# One Antibody, One GRAM Domain: Which Side Chains Suit This Surface?

The target is a GRAM domain-containing protein from the Asgard group of archaea; the sequence shown may be only one domain of it. The binder is an antibody Fv, a heavy-chain and a light-chain variable domain.

Target sequence: MFKKKSKIILEKFPEEDIIKKQVGANCFGQESKGLRQIRGNGVLILTDEELFFEYWVPEREIHIPIKSINAIEKTKWHLKKTKGRPLLKVNYFNDEGEEDSIAWWVNDVQEWVNVLERKILSS

Starting design: VH: QVQLQQSGAEVKKPGSSVKVSCKASGGSIINRPVSWVRQAPGQGLEWMGGIIAGFGTTNYAQKFQGRVTITADESTSTAYMELSSLRSEDTAVYYCAQGIISWSVFPYWGKGTLVTVSS VL: SYVLTQPPSASGTPGQRVAISCSGSNSNLRTNAVHWYQQLPGAAPKLLIYSNDKRFSGVPDRFSGSNSGTSASLAISRLQSEDEADYYCAAPDDSLDTLVFGGGTKVTVL

Backbone model:
């Protein structure tokens, strides 16, 4: 079940390196990959170096270096999808050097904003 | 080190519009939050709205929705705030401010632009 | 409508400690980080404290911040004459990407 898969994902990082995590984060997709993306659940992890997400199914990793992040927003819609609740939106430059964005539903959007803001501003 | 240069003071009549500019040097204005904050004489700070131009985002305080338009020009590294249907209570100093990452933390401020609305 | 409330004034003599409160119209400060700005007479605001308690670059260590969840506080220890200014707390609105400022506190150095 997804408990075992989430444990495997979390074990990719030493526990002391994990600043914040959420199991069951729902990814709305990356703007650069178009509108045909389907929302997917997985694990969202913040470390000193990156904001990391891995889908439970299919096993796909998304790596967003902290240095690439230009803005953090709250939004209700991303890629024409919604859960009727604020989403955590991150604006960044992707691996192709292009402007991109990604959004997740998370349990506590404002706490994610606070932690990311503190981390990036203190770097 | 970002420095924000604002356009000069303006005197306007009620019902007209004003457009204030904010030019950045020493950094990009386009991919970071840029906000507009006003301060009426003897009053506190009031957030009006902001832009992240490179990501296509604008956001306005509800009080100003429909009267304020915030834009940016990447080629000149300049943000603009236009306020329409001016009233005497719009007399204020208008500041631009640039954040690093968020809509609530602004380490960089312009010196302000006084807009006076009088009949 | 979210409101941040500050006392309109505070005062102290050089060397004293002055504290300024900032409270929300509801319990939003449990979830929102509070930031503090100083505005010297005739000047633009200047960032002092971000994320409740982090000093911005170049800010003296006599400025400190805290957030108990029901209210936030800015403290100025070893008060100096140049600390005479207006001080504003700020926080985002939970439901929007907006910024809310408190009404401001004028600090007078006696």
């Amino acid at each position: 079940m997804f408990k075992k898969k989430s444990k495997i994902i979390l074990e990719k990082f030493p526990e002391e390196d994990i600043i914040k995590k959420q199991v069951g984060a729902n990814c709305f997709g990356q703007e650069s990959k178009g509108l045909r993306q389907i929302r997917g659940n997985g694990v969202l992890i913040l470390t000193d170096e990156e904001l990391f997400f891995e889908y439970w199914v299919p096993e796909r990793e998304i790596h967003i270096p902290i240095k690439s992040i230009n803005a953090i927003e709250k939004t209700k819609w991303h890629l024409k999808k919604t859960k009727g609740r604020p989403l955590l939106k991150v604006n960044y430059f992707n691996d192709e050097g292009e402007e991109d964005s990604i959004a997740w539903w998370v349990n506590d959007v404002q706490e994610w904003v606070n932690v990311l803001e503190r981390k990036i501003l203190s770097s | 080190q970002v420095q924000l240069q604002q356009s000069g003071a303006e005197v306007k009549k009620p019902g007209s519009s004003v457009k204030v500019s904010c030019k950045a040097s020493g950094g990009s204005i386009i991919n970071r939050p840029v906000s507009w904050v006003r301060q009426a004489p003897g009053q506190g700070l009031e957030w009006m709205g902001g832009i992240i131009a490179g990501f296509g985002t604008t956001n306005y305080a509800q009080k100003f929705q429909g009267r304020v338009t915030i834009t940016a020009d990447e080629s000149t590294s300049t943000a603009y705030m236009e306020l329409s249907s001016l009233r005497s209570e719009d007399t204020a100093v208008y500041y631009c401010a640039q954040g690093i990452i968020s809509w609530s933390v602004f380490p960089y401020w312009g010196k302000g632009t006084l807009v006076t609305v009088s009949s | 409508s979210y409101v941040l409330t500050q006392p309109p004034s505070a005062s102290g003599t050089p060397g004293q400690r002055v504290a300024i409160s900032c409270s929300g119209s509801n319990s939003n400060l449990r979830t929102n980080a509070v930031h503090w700005y100083q505005q010297l007479p005739g000047a633009a605001p200047k960032l002092l404290i971000y994320s409740n308690d982090k000093r911005f670059s170049g800010v003296p260590d006599r400025f400190s911040g805290s957030n108990s969840g029901t209210s936030a506080s800015l403290a100025i220890s070893r008060l100096q004459s140049e600390d005479e200014a207006d001080y504003y707390c700020a926080a985002p609105d939970d439901s929007l990407d907006t910024l809310v400022f408190g009404g401001g506190t004028k600090v007078t150095v006696l």

Residues are numbered sequentially along each chain shown. No structure or binding change here is measured: a structure prediction model builds each complex, and its own judgement of the interface ranks the variants.

What does the binder face? On the target, a strand running from Asn70 to Thr75 lies near a helix carrying Asn114, Glu117, Arg118 and Leu121. Neighboring strands add Asn91, Tyr92, Phe93, Glu99 and Asp100. The surface is mixed: greasy patches sit beside charged Glu73, Glu117, Lys74 and Arg118.

In the starting model, heavy-chain Ile101, in CDR-H3, nestles between strand and helix, while Phe55, in CDR-H2, covers Asn70, Asn91 and Tyr92. The light chain reaches Arg118 through CDR-L2 and Lys74 through CDR-L3. Each variant below is compared with the parent, meaning the best design so far.

## Light-chain L96F

Leu96 sits in CDR-L3 and makes only marginal contact with target Lys74. What happens when a larger, aromatic side chain takes its place?

Result: the replacement is predicted to impair binding severely, and the parent stays. The model settles on no reliable placement for Phe96, so there are no new contacts to interpret. Possibly the bulkier ring does not fit here.

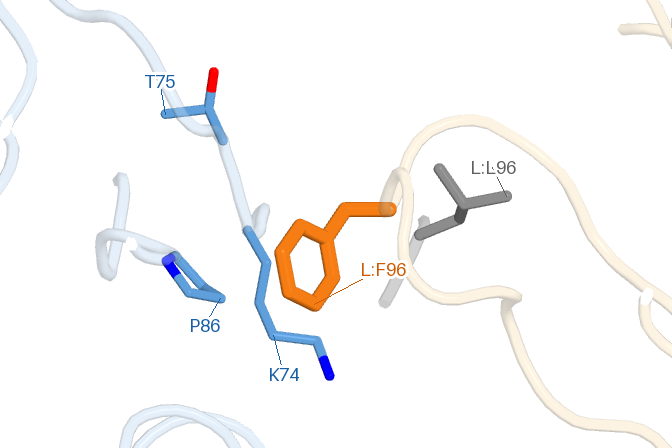
Light-chain L96F near target Lys74, Thr75 and Pro86, with the old side chain in gray, the new one in orange and the target's residues in blue. In every panel, a dashed line is a polar contact in that particular model; the text counts only contacts that most of the models share.

## Heavy-chain T57I

Thr57, in CDR-H2, hydrogen-bonds to target Glu73 and rests against it. Can isoleucine, similar in size but without the hydroxyl, do the same job?

Result: binding is predicted to be impaired by a large margin, so the parent is kept. Ile57 has no dependable modelled position. A likely reason is that a purely nonpolar side chain cannot hydrogen-bond to the charged Glu73.

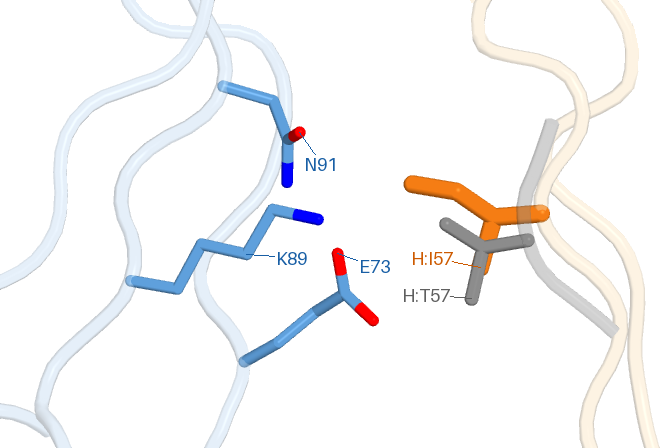
Heavy-chain T57I beside target Glu73, Lys89 and Asn91.

## Heavy-chain F55W

Phe55, also in CDR-H2, lies against target Asn70, Asn91, Tyr92, Glu99 and Asp100. Does the larger aromatic ring of tryptophan gain anything over phenylalanine?

Result: predicted binding stays about level, and the parent is retained. Trp55 still covers Asn70, Asn91, Glu99 and Asp100 but loses Tyr92. Both side chains are broad and aromatic, which probably explains why so little changes.

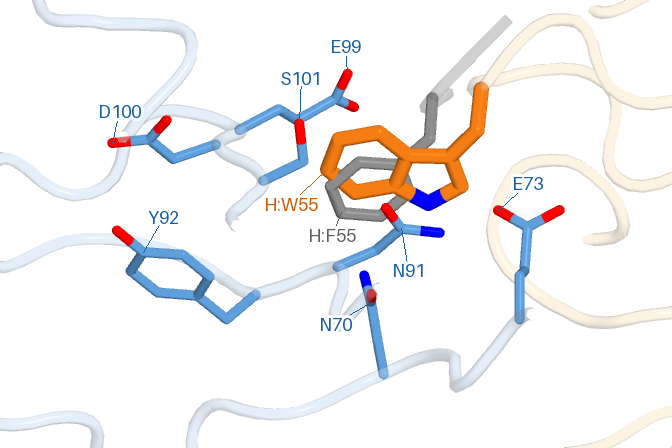
Heavy-chain F55W over target residues including Asn70, Asn91, Tyr92, Glu99 and Asp100.

## Light-chain D97E

Asp97, in CDR-L3, touches target Glu73 and Lys74, and its side chain hydrogen-bonds to the backbone of Lys74. It also places a negative charge close to that of Glu73. What does one more carbon do, with the charge unchanged?

Result: this variant is predicted to impair binding, and the parent stays in place. Glu97 remains near the like-charged Glu73 but gives up its contacts with Lys74. The backbone hydrogen bonds from light-chain Asp93 and Asp94 to Lys74 disappear too, as does the one from heavy-chain Ser104 to Glu117, while heavy-chain Trp103 gains one to Glu73. The longer side chain seems to fit less well.

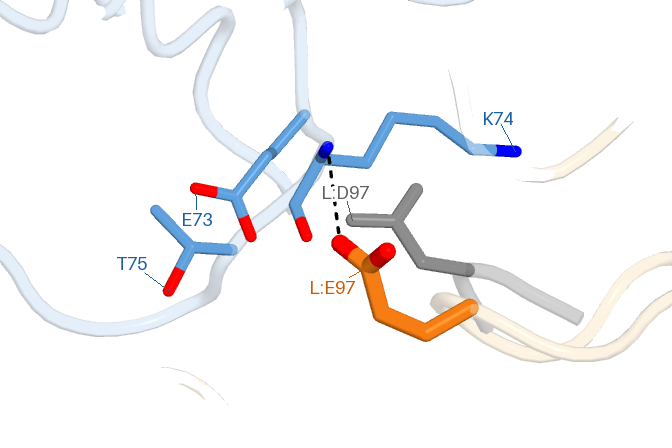
Light-chain D97E facing target Glu73, Lys74 and Thr75.

## Light-chain D53N

Asp53, in CDR-L2, forms a salt bridge with target Arg118. If asparagine keeps nearly the same shape but drops the charge, is shape enough?

Result: a large loss of binding is predicted, and the parent remains. Asn53 has no trustworthy modelled placement. The inference is that Arg118 needs a negative partner, which neutral asparagine cannot be.

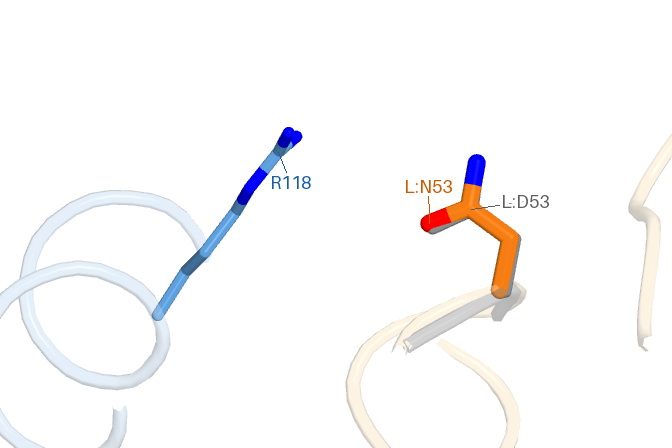
Light-chain D53N opposite target Arg118.

## Heavy-chain N31F

Asn31, in CDR-H1, touches only target Asn70. What might a large aromatic side chain find from the same spot?

Result: the replacement is predicted to improve binding, and the variant with Phe31 becomes the new parent. Phe31 keeps Asn70 and adds Phe93 and Glu99. Nearby, heavy-chain Arg32 now contacts Asn70, while Phe55 lets go of Asp100. The benefit plausibly comes from the ring's extra nonpolar surface, which can meet Phe93.

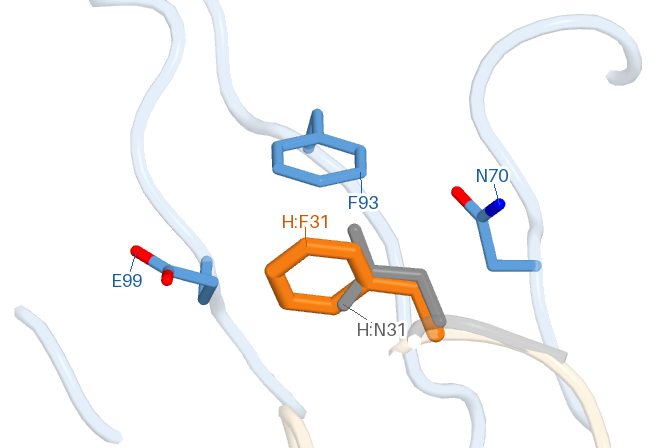
Heavy-chain N31F with target Asn70, Phe93 and Glu99.

## Heavy-chain I100V

Ile100, in CDR-H3, makes a nonpolar contact with target Leu121. Does trimming it to valine cost anything?

Result: almost no change in binding is predicted, and the parent holds its place. Val100 still meets Leu121, although neighboring heavy-chain Ser102 loses its packing against Glu117. Valine is smaller but equally nonpolar, which probably suffices here.

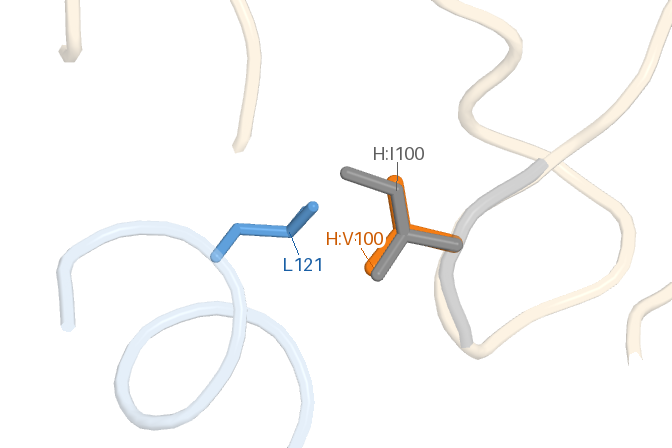
Heavy-chain I100V against target Leu121.

## Light-chain D97N

Position 97 returns, still aspartate in the parent: it contacts Glu73 and Lys74, bonds to the Lys74 backbone, and sits with its negative charge near Glu73. What if the size stays and the charge goes?

Result: binding is predicted to improve, and this variant, carrying both Phe31 and Asn97, is the new parent. Asn97 keeps every one of those contacts. What vanishes is the negative charge beside Glu73, so relief of repulsion is the likely reason.

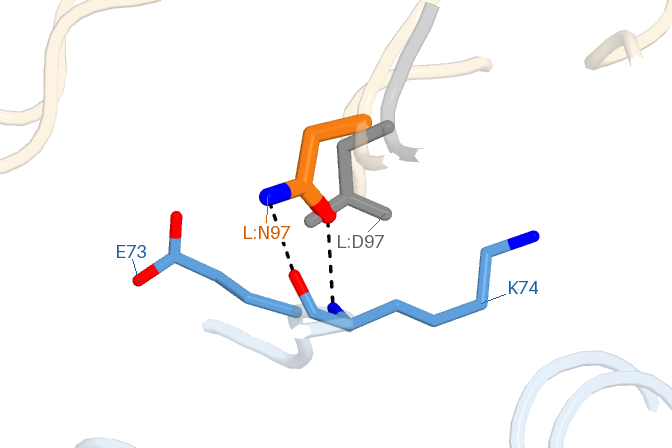
Light-chain D97N beside target Glu73 and Lys74.

## Light-chain K54E

Lys54, in CDR-L2, rests against target Arg118 even though both are positive. Would reversing its charge help?

Result: the variant is predicted to bind about as well as the parent, which is kept. Glu54 does form a salt bridge with Arg118 and still packs against it. Perhaps the new pair adds little because Asp53 already offers Arg118 a negative partner.

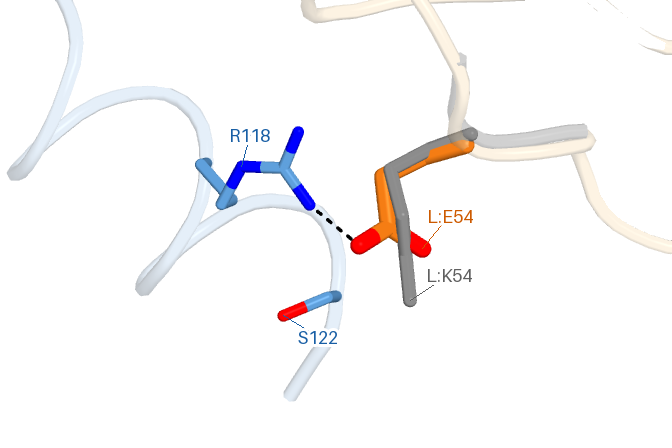
Light-chain K54E near target Arg118 and Ser122.

## Heavy-chain I101T

Ile101, in CDR-H3, has the widest reach of any binder residue, touching target Ile69, Asn70, Ala71, Ile72, Glu117, Ile120 and Leu121, with a backbone-to-backbone hydrogen bond to Ile72. What if this nonpolar side chain becomes a smaller, polar one?

Result: little or no change in binding is predicted, and the parent stays. Thr101 touches just Ile72 and Glu117, hydrogen-bonding to the latter. Around it, heavy-chain Ile100 takes over the backbone bond to Ile72 and, with Pro33, reaches Ala71; Phe55 loses Asn70, Tyr92 and Glu99. These gains may offset the losses, though the contacts alone do not prove it.

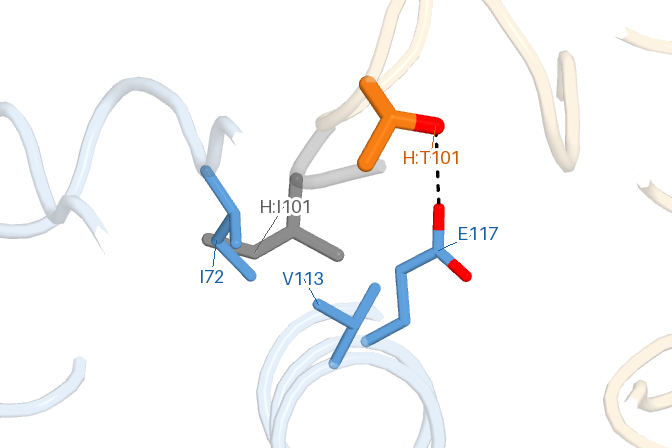
Heavy-chain I101T near target Ile72, Val113 and Glu117, with the old binder laid onto the new pose.

## Light-chain D53W

Asp53 is still paired with target Arg118 in a salt bridge. Could a large aromatic side chain replace that charge with sheer surface?

Result: binding is predicted to be strongly impaired, so the parent is unchanged. Trp53 merely grazes Arg118. Also lost are the contacts of heavy-chain Ile101 with Leu121 and Ser102 with Glu117, and light-chain Tyr50's hydrogen bond to the Leu121 backbone. Tryptophan has no negative charge to offer Arg118, the probable root of the loss.

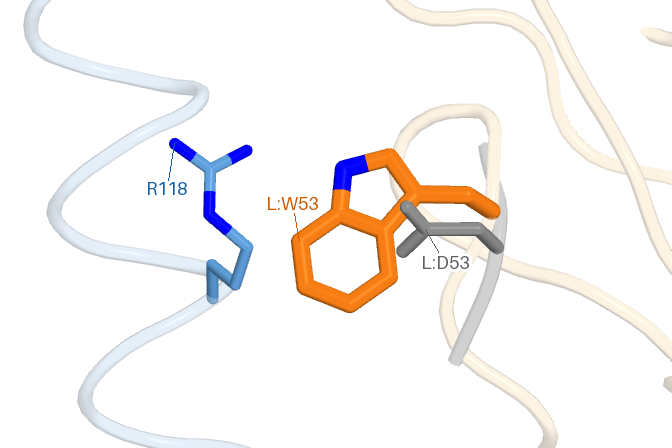
Light-chain D53W opposite target Arg118.

## Light-chain N97E

The parent now has Asn97, which touches Glu73 and Lys74 and bonds to the Lys74 backbone. What follows if glutamate goes in from here?

Result: a severe impairment of binding is predicted, and the parent keeps Asn97. Glu97 shows the same listed contacts, so they do not explain the drop. The likeliest cause is the negative charge restored next to Glu73.

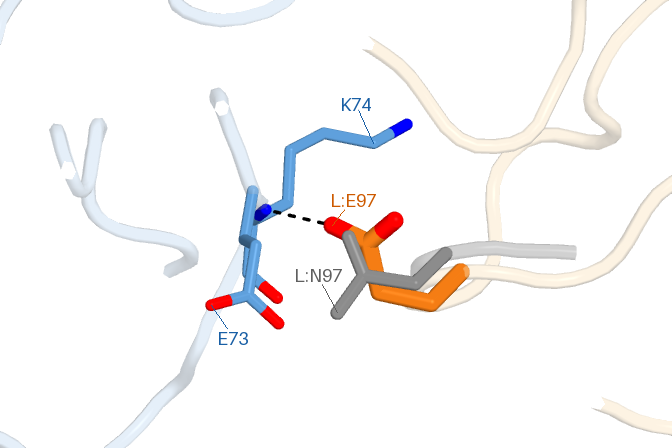
Light-chain N97E beside target Glu73 and Lys74.

## Heavy-chain P33V

Pro33, in CDR-H1, has only a faint contact with target Asn70. Is such a residue free to change?

Result: the model predicts much weaker binding, and the parent stays. Val33 makes no lasting contact with the target. In CDR-H2, Phe55 loses Asn70 and Tyr92, and Thr57 loses its hydrogen bond to Glu73. Proline's rigidity may help hold the loops in place, an inference the contacts cannot confirm.

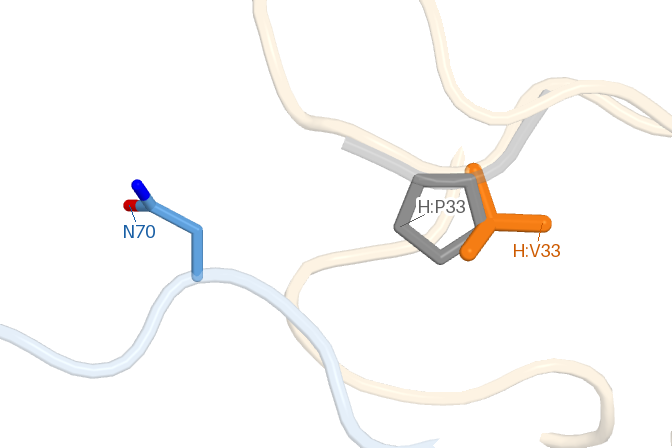
Heavy-chain P33V near target Asn70.

## Heavy-chain R32N

Arg32, in CDR-H1, hydrogen-bonds through its side chain to the backbone of target Asn70 and packs against that residue. Can the shorter asparagine manage both?

Result: the replacement is predicted to impair binding, and the parent is not replaced. Asn32 keeps the hydrogen bond but loses the packing, and Phe55 loses Tyr92. The shorter side chain probably covers too little of Asn70.

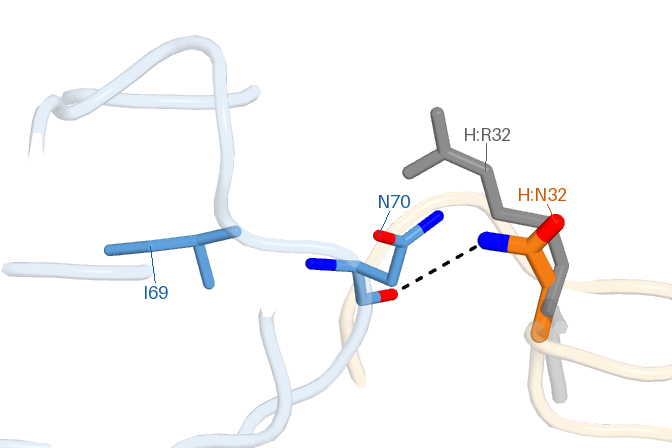
Heavy-chain R32N with target Ile69 and Asn70.

## The Best Design

The best design overall carries two replacements, heavy-chain N31F and light-chain D97N. It is predicted to bind far better than the starting design, with a confidently modelled interface.

Final design: VH: QVQLQQSGAEVKKPGSSVKVSCKASGGSIIFRPVSWVRQAPGQGLEWMGGIIAGFGTTNYAQKFQGRVTITADESTSTAYMELSSLRSEDTAVYYCAQGIISWSVFPYWGKGTLVTVSS VL: SYVLTQPPSASGTPGQRVAISCSGSNSNLRTNAVHWYQQLPGAAPKLLIYSNDKRFSGVPDRFSGSNSGTSASLAISRLQSEDEADYYCAAPDDSLNTLVFGGGTKVTVL

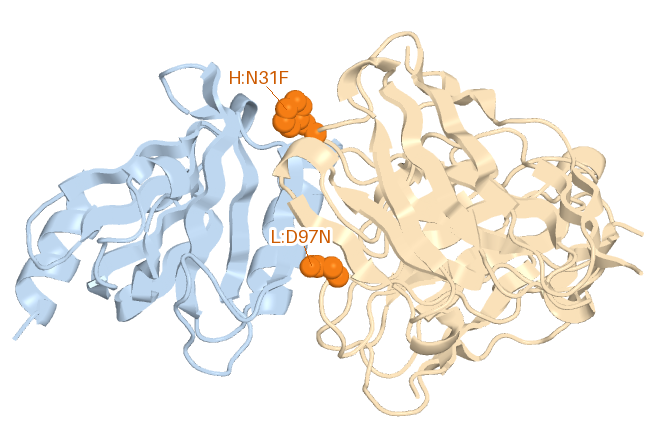
The whole final complex, with the target in pale blue, the binder in pale orange and the side chains that differ from the start as orange spheres.

## What This Target Wants from a Binder

Which positions carry the interface? Beside target Glu73, the predictions favor partners that do not repel it: threonine at heavy-chain 57, and a short, neutral asparagine at light-chain 97. Glutamate at 97 fares worse than either aspartate or asparagine. Opposite Arg118, light-chain 53 calls for aspartate, since neither asparagine nor tryptophan substitutes for it. Position 54 accepts either charge.

Over the strands, the predictions favor aromatic side chains at heavy-chain 31 and 55, where phenylalanine reaches Phe93 and Tyr92 respectively; tryptophan serves about equally well at 55. Arginine at 32 is preferred to asparagine. In CDR-H3, position 100 accepts isoleucine or valine against Leu121, and 101 tolerates threonine despite its many contacts, with neighbors shifting around it.

What should be avoided? Added negative charge near Glu73, loss of the negative charge facing Arg118, and phenylalanine at light-chain 96. Nor is a faint contact a license to change a residue: valine for heavy-chain Pro33 is predicted to be costly. Each lesson covers only the side chains tried, and whether any of these designs truly binds remains unknown.